Side-chain edits in a minibinder against a Mucilaginibacter DUF4406 protein

The surface this binder covers on the DUF4406 domain-containing protein from Mucilaginibacter is mostly helical. It mixes methionine, leucine and aromatic side chains with threonines, an asparagine and several basic residues, and the adjoining loops add an aspartate and exposed backbone.

Target sequence: MLKLLTKTRFLIQLTTTLTKSKSQVVYIAGKVTGLPVNEFQAKFAAAKEKLQAQGFSVLNPCDFIAPDEDWKTAMRKATTLLNMADHIYMLPDWRDSAGAILEHRLAVKFGLNTMYE

The binder has 80 residues and meets this surface mainly through helix 1, the loop after it, and helix 3.

Starting binder sequence: QSEEEKEEIRRKRRIFREKLLKGKISLTDDEEAVEKLAKLFREAKAKGDKIIASFAADNLKFIGALEPELKDKVEKILKQ

A model of the two together, with the target as the first chain:
Amino acid sequence: MLKLLTKTRFLIQLTTTLTKSKSQVVYIAGKVTGLPVNEFQAKFAAAKEKLQAQGFSVLNPCDFIAPDEDWKTAMRKATTLLNMADHIYMLPDWRDSAGAILEHRLAVKFGLNTMYE
Amino acid sequence: QSEEEKEEIRRKRRIFREKLLKGKISLTDDEEAVEKLAKLFREAKAKGDKIIASFAADNLKFIGALEPELKDKVEKILKQ
């Protein structure tokens, strides 16, 4: 019961985010591990604001995934978000992040356009 | 590739995306994700839909790379 409600809430949030405009969708990838929560949230939020100003719909993983989420659940949510994207936007520190490197590889296989900050 | 090929990939991406949003496939639970992706992979291969089959295969490979317990199951699915 609780697990089904949590999954439904994630899909509703995702659907709501994606149906507010017909814009192309950008997923933001970058380093989270080893940084203070306020620091990585601020850089992802800044990238989101910049991309939204350019007319994109933005999937910022910080909006969907709690900072204390277990790694398995976090990776599954991130992978779902990535599958919904048209572009991946790489923050400058992405090469220091195993998760961002894996997301970059998956994005290339899916034919997403790669953007760099 | 050609613009026609890029447009076909985008069209197939929208189909895959709709299945995710409707819960027809899932990436948030290992067993459910593997079961639904395997079904999609087999159906896409049977129809000759290489693009949808590749989307399903790539997500299955990702699961197998992250979950050693599922690696053999994923490899068996992809060889079918």
């Amino acid at each position: 019961m609780l697990k089904l409600l949590t999954k439904t809430r994630f899909l509703i949030q995702l659907t709501t985010t994606l149906t507010k405009s017909k814009s192309q969708v950008v997923y933001i990838a970058g380093k989270v591990t080893g940084l203070p929560v306020n620091e990585f949230q601020a850089k992802f939020a800044a990238a989101k604001e910049k991309l939204q100003a350019q007319g994109f719909s933005v999937l910022n993983p910080c909006d969907f995934i709690a900072p204390d989420e277990d790694w398995k659940t976090a990776m599954r949510k991130a992978t779902t978000l990535l599958n919904m994207a048209d572009h991946i936007y790489m923050l400058p520190d992405w090469r220091d992040s195993a998760g961002a490197i894996l997301e970059h590889r998956l994005a290339v296989k899916f034919g997403l356009n790669t953007m760099y900050e | 590739q050609s613009e026609e090929e890029k447009e076909e990939i985008r069209r197939k991406r929208r189909i895959f995306r709709e299945k995710l949003l409707k819960g027809k496939i899932s990436l948030t639970d290992d067993e459910e994700a593997v079961e639904k992706l395997a079904k999609l992979f087999r159906e896409a291969k049977a129809k000759g839909d290489k693009i949808i089959a590749s989307f399903a295969a790539d997500n299955l490979k990702f699961i197998g790379a992250l979950e050693p317990e599922l690696k053999d199951k994923v490899e068996k699915i992809l060889k079918q």

All structures and binding changes here are computed predictions, not experimental observations. Each variant is built on and compared with the incumbent, the best design so far. Edits always refer to the binder.

1. D58→E lengthens an acidic side chain in helix 3 that rests against target K109. In terms of predicted binding, this makes the binder superior to the starting design, and the edit is carried forward. E58 touches both target K109 and F110, while binder R13 adds hydrogen bonds to the backbone of target L82 and A85. The extra methylene probably gives the reach to lie along both side chains.

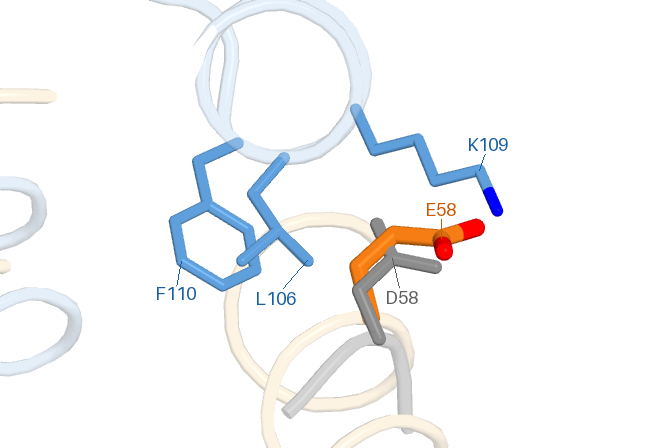
D58→E near target L106, K109 and F110, with the old side chain gray, the new one orange and target residues blue. Throughout, dashed lines are the polar contacts of just the one model drawn; only those that persist from model to model count as bonds in the text.

2. N59→Y replaces a helix 3 asparagine that hydrogen-bonds to target N83 and leans on F110. Predicted binding goes down, so the incumbent stays. The tyrosine lies against target T79 and N83 and hydrogen-bonds to T80, but these contacts apparently do not compensate for the ones the small amide makes.

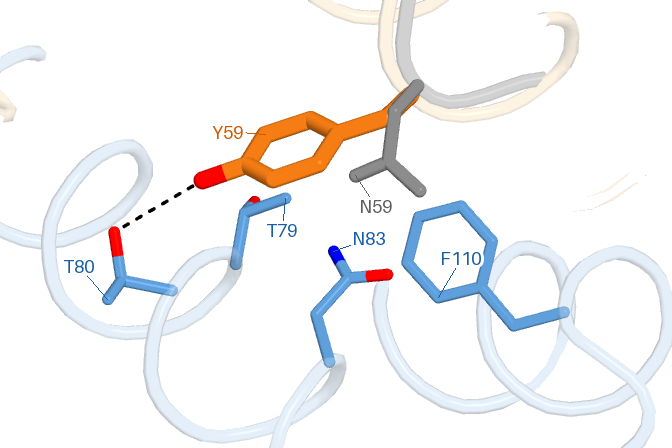
N59→Y with target T79, T80, N83 and F110.

3. L27→S comes with E58→D. In the loop, L27 contacts target T80 and bonds through its backbone to R76, while E58 spans target K109 and F110. The pair is computed to be affinity-reducing and is dropped. S27 hydrogen-bonds to target T80 and the backbone of R76 and K77, but D58 hardly reaches its partners. Lost nonpolar contact at either position could be responsible.

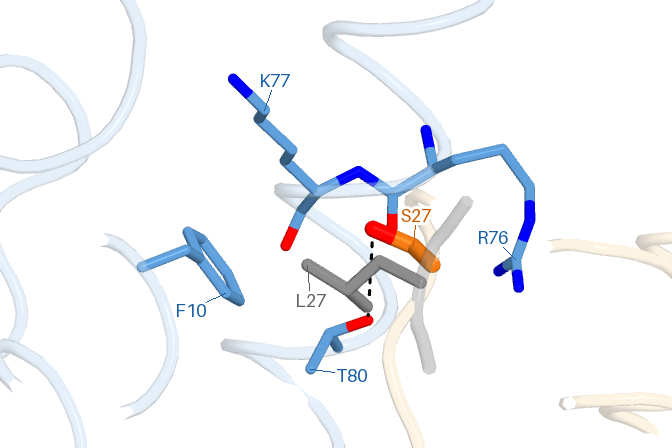
L27→S with target F10, R76, K77 and T80.

4. N59→L swaps the amide that bonds to target N83 for a hydrocarbon of similar size. The edit is predicted to be unfavorable for binding, and N59 stays. Leucine keeps the contact with target F110, but its side chain cannot hydrogen-bond, which suggests that polarity matters here as well as fit.

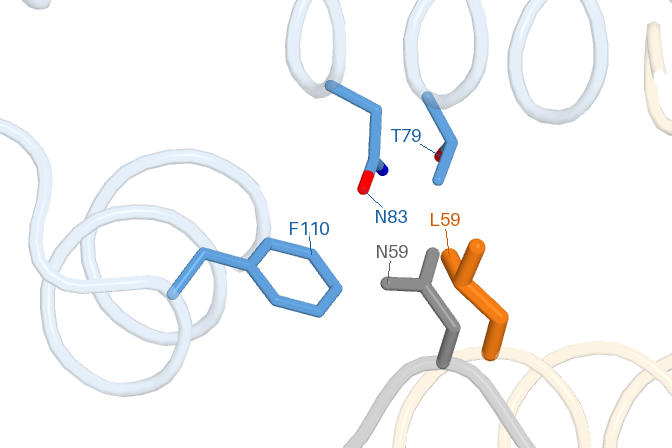
N59→L with target T79, N83 and F110.

5. E58→Y puts an aromatic ring where glutamate lies along target K109 and F110. The modelled outcome, relative to the incumbent, is a large loss. Y58 touches the same residues, but binder I9 leaves target G111 and binder R13 loses its bond to target L82. Removing the negative charge beside a lysine may hurt, and the bulk may also unsettle helix 1.

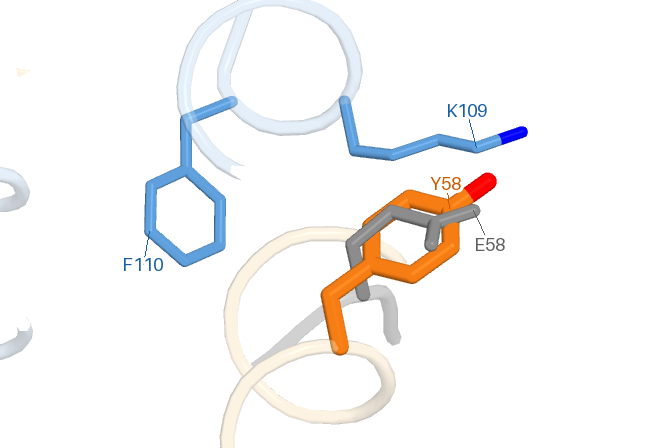
E58→Y with target K109 and F110.

6. A33→S in helix 2 is paired with F62→V in helix 3. A33 only grazes target R76, and F62 sits on target T79 and L106. Together the edits are expected to make a binder superior to the incumbent, and both are kept. S33 has no lasting target contact, and V62 retains the phenylalanine's partners. Binder E58 gains a salt bridge to target K109, and binder L66 meets target M75. A smaller residue may let helix 3 settle better, though neither edit is tested alone.

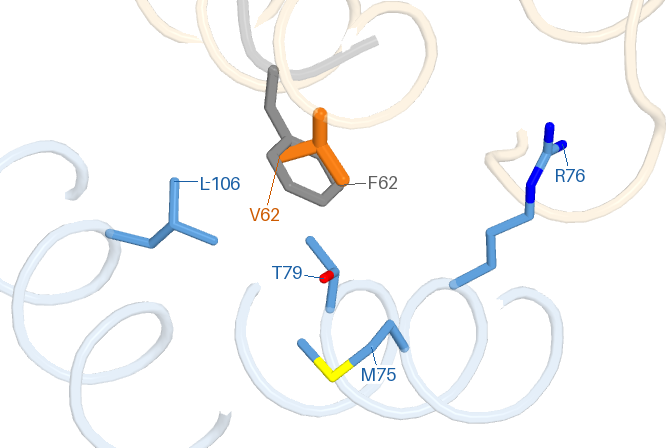
F62→V with target M75, R76, T79 and L106.

7. E67→Q neutralizes a loop residue that lies against target R76 and forms a salt bridge with it. Computed binding goes down, and E67 stays. Q67 merely brushes target K72 and R76, and the bridge from binder E58 to target K109 also disappears. Since glutamine is nearly the same size, charge is the likely difference.

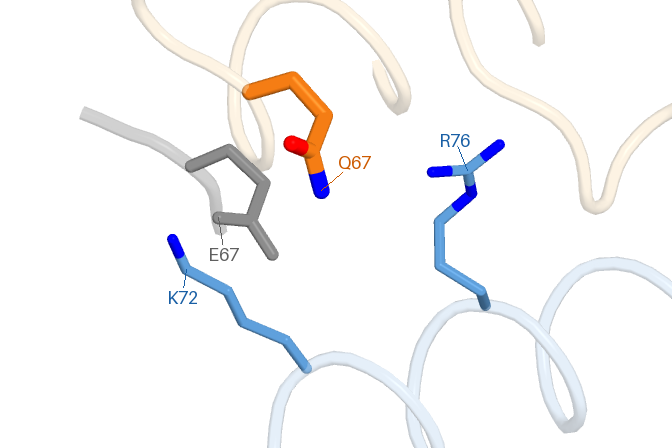
E67→Q with target K72 and R76.

8. D30→P replaces an aspartate at the start of helix 2 that forms a salt bridge with target R76. It is predicted to be affinity-enhancing and joins the incumbent. Proline itself has little contact with that arginine, but the preceding loop changes partners: binder S26 and the backbone of L27 now hydrogen-bond to target T80, while L27 gives up its bond to target R76. Proline restricts the backbone and often suits a helix's first turn, so it may steady this arrangement.

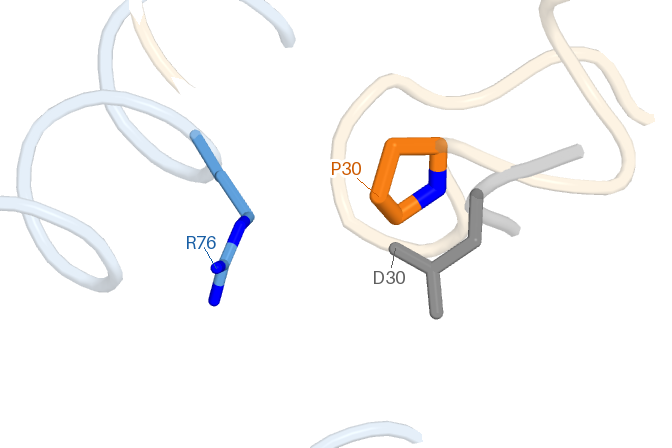
D30→P near target R76, with the old binder laid onto the new pose.

9. N59→W and L66→W put two tryptophans on helix 3. N59 bonds to target N83, and L66 nestles among target W71, K72, M75 and R76. The combination is strongly unfavorable for predicted binding and is discarded. W59 touches target T80, N83 and M84 without the hydrogen bond, W66 keeps only target W71 and M75, and binder R13 loses some bonds to the target backbone. Crowding is plausible, but either ring could cause it.

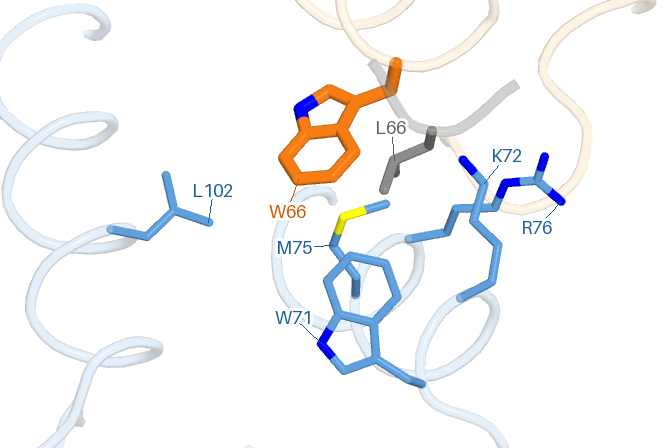
L66→W with target W71, K72, M75, R76 and L102.

10. R13→T shortens a helix 1 arginine that hydrogen-bonds to the backbone of target L82, N83, A85 and F110. Against the incumbent, the computed result is a loss. T13 keeps only the bond to target F110. Shorter reach need not be the whole cause, since a β-branched residue also tends to sit poorly in a helix.

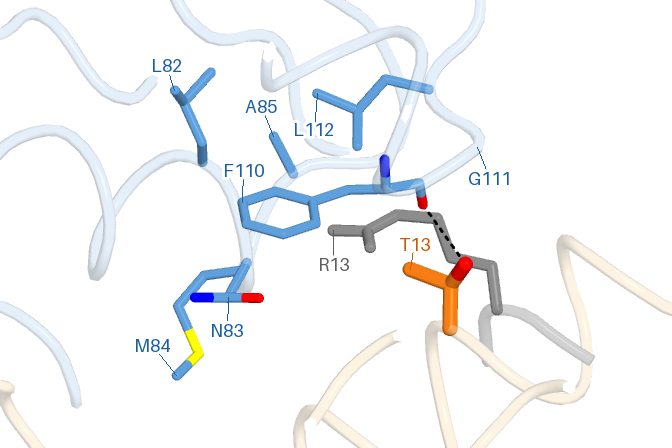
R13→T with target L82 to A85 and F110 to L112.

11. F55→S removes a helix 3 ring that covers target F110 and G111, while E67→Y removes the acid paired with target R76. The modelled binder is far inferior to the incumbent, so neither edit is kept. Neither new residue holds a target contact, the pose shifts, and the binder loop loses its bonds to target T80. Giving up a nonpolar patch and a salt bridge together probably loosens the fit, in unknown shares.

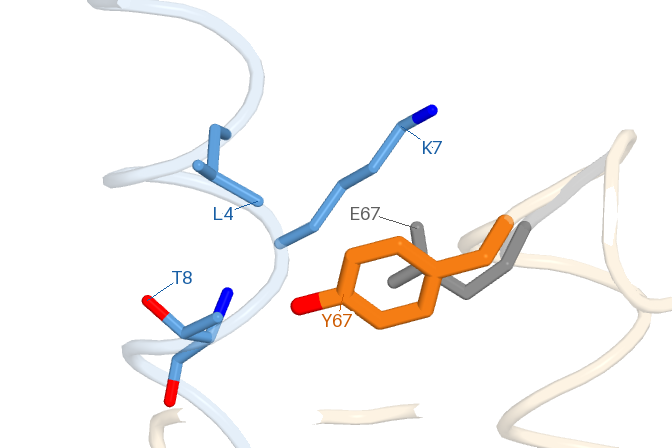
E67→Y with target L4, K7 and T8, the old binder laid onto the new pose.

12. E58→D, this time alone, shortens the side chain lying on target K109 and F110. Predicted binding drops, and E58 stays. Aspartate touches only target F110, and binder I9 loses target G111. The charge is unchanged, so this supports the inference from variant 1 that length counts.

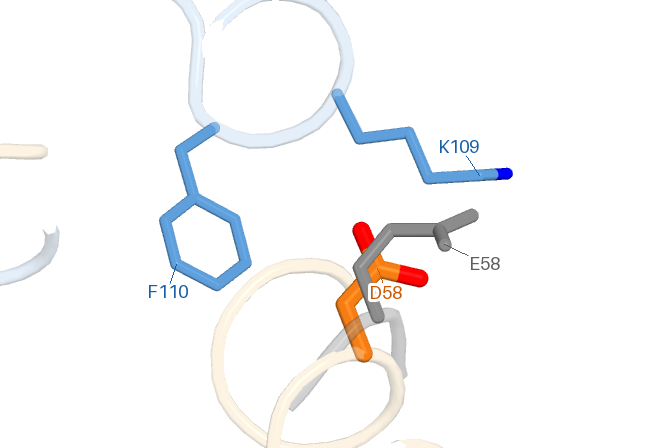
E58→D with target K109 and F110.

13. R17→K changes a helix 1 residue that rests on target M84, bonds to its backbone and forms a salt bridge with target D86. The edit is computed to be affinity-neutral, and the incumbent keeps R17. Lysine reproduces all of these interactions, so either long, positive side chain seems to serve.

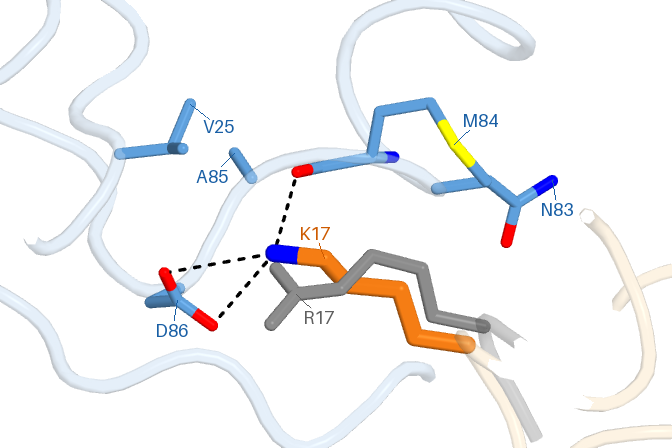
R17→K with target V25 and N83 to D86.

14. R13→N puts a short amide in place of the arginine bonded to the backbone of target L82, N83, A85 and F110. It is neutral for predicted binding, and R13 stays. Like threonine, N13 keeps only the bond to target F110, so its direct contacts do not explain why it fares better. A new contact between binder V62 and target L106 might compensate. Either way, the full arginine network appears dispensable.

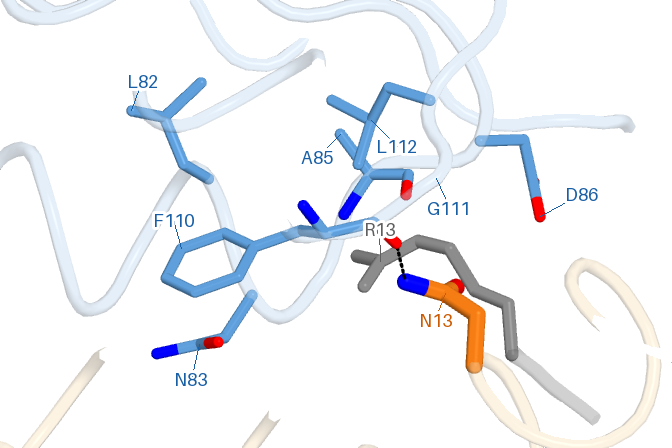
R13→N with target L82, N83, A85, D86 and F110 to L112.

15. F55→M and N59→I alter successive turns of helix 3. F55 covers target F110 and G111, and N59 touches target F110 and bonds to N83. The expected outcome is a large loss against the incumbent. M55 finds no stable partner, and I59 touches target N83 without a hydrogen bond. Both positions let go of target F110, which may explain the size of the drop, though their effects cannot be separated.

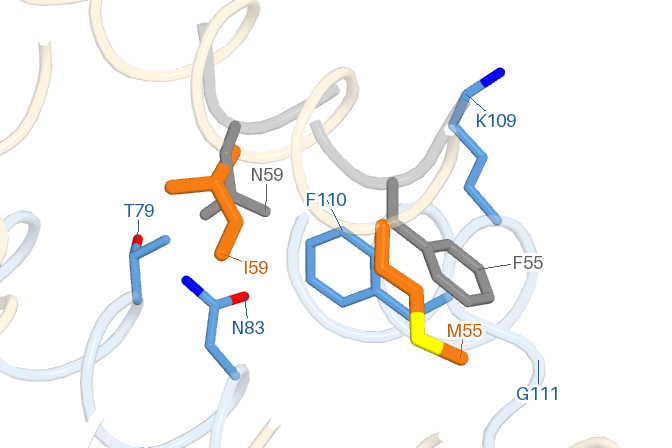
N59→I and F55→M with target T79, N83, K109, F110 and G111.

16. L27→D places a charge in the loop, where leucine lies on target T79 and bonds through its backbone to T80. This is predicted to leave the binder inferior to the incumbent. D27 makes only a backbone hydrogen bond to target R76, and binder S26 loses its bond to target T80. The acid finds no salt bridge despite the basic residues nearby, and leucine probably helps seat the loop.

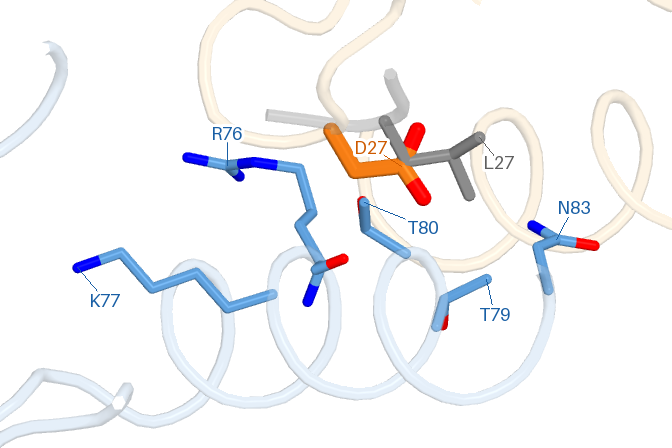
L27→D with target R76, K77, T79, T80 and N83.

17. R17→K returns alongside A46→K. R17 engages target M84 and D86, whereas A46 in helix 2 has no regular target partner. Computed binding stays put, as does the incumbent. K17 again preserves the arginine's interactions and K46 stays off the target. Given variant 13, the added lysine seems to matter little.

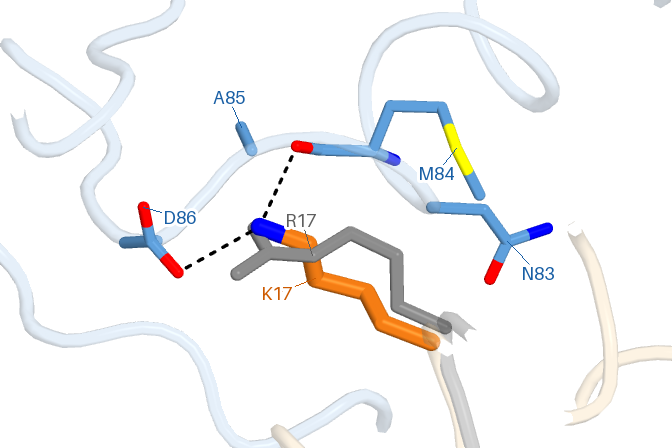
R17→K with target N83, M84, A85 and D86.

18. F16→Y adds a hydroxyl to a helix 1 ring that only skims target N83. The edit is predicted to be strongly affinity-reducing and is not kept. Y16 now rests against that asparagine, but binder S26 loses its bond to target T80, and binder T28 leaves target R76 and K77. Making room for the hydroxyl may displace the loop.

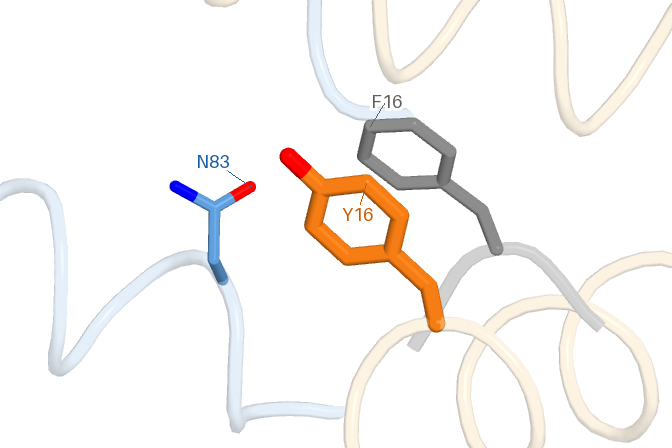
F16→Y with target N83.

The best design overall is variant 8, which carries D30→P, A33→S, D58→E and F62→V. Its predicted binding is far better than that of the starting design, and its interface is modelled with confidence.

Final binder sequence: QSEEEKEEIRRKRRIFREKLLKGKISLTDPEESVEKLAKLFREAKAKGDKIIASFAAENLKVIGALEPELKDKVEKILKQ

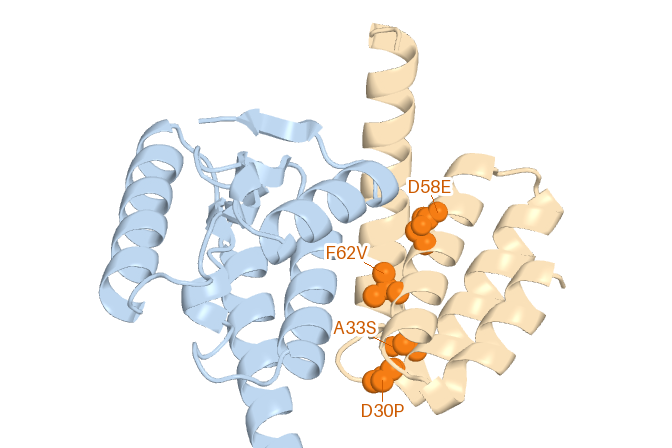
The final complex, with the target pale blue, the binder pale orange and side chains that differ from the start as orange spheres.

On binder helix 3, the predictions favor glutamate at 58, long enough to span target K109 and F110, and asparagine at 59 to hydrogen-bond with target N83. Just beyond the helix, they favor an acid at 67 facing target R76. Binder F55, V62 and L66 supply nonpolar contact, although the evidence for each comes only from paired edits.

In the loop after helix 1 and the turn that follows, the predictions favor leucine at 27 and proline at 30, with the loop hydrogen-bonded to target T80. On helix 1, position 17 takes arginine or lysine opposite target M84 and D86, and position 13 takes arginine or asparagine in preference to threonine.

The changes to avoid are hydrophobic or aromatic replacements at 59, aspartate at 27 or 58, loss of the charge at 67, and especially tyrosine at 16 or 58. On this surface, a bulkier side chain can keep or add contacts of its own and still lower predicted binding as contacts elsewhere slip away.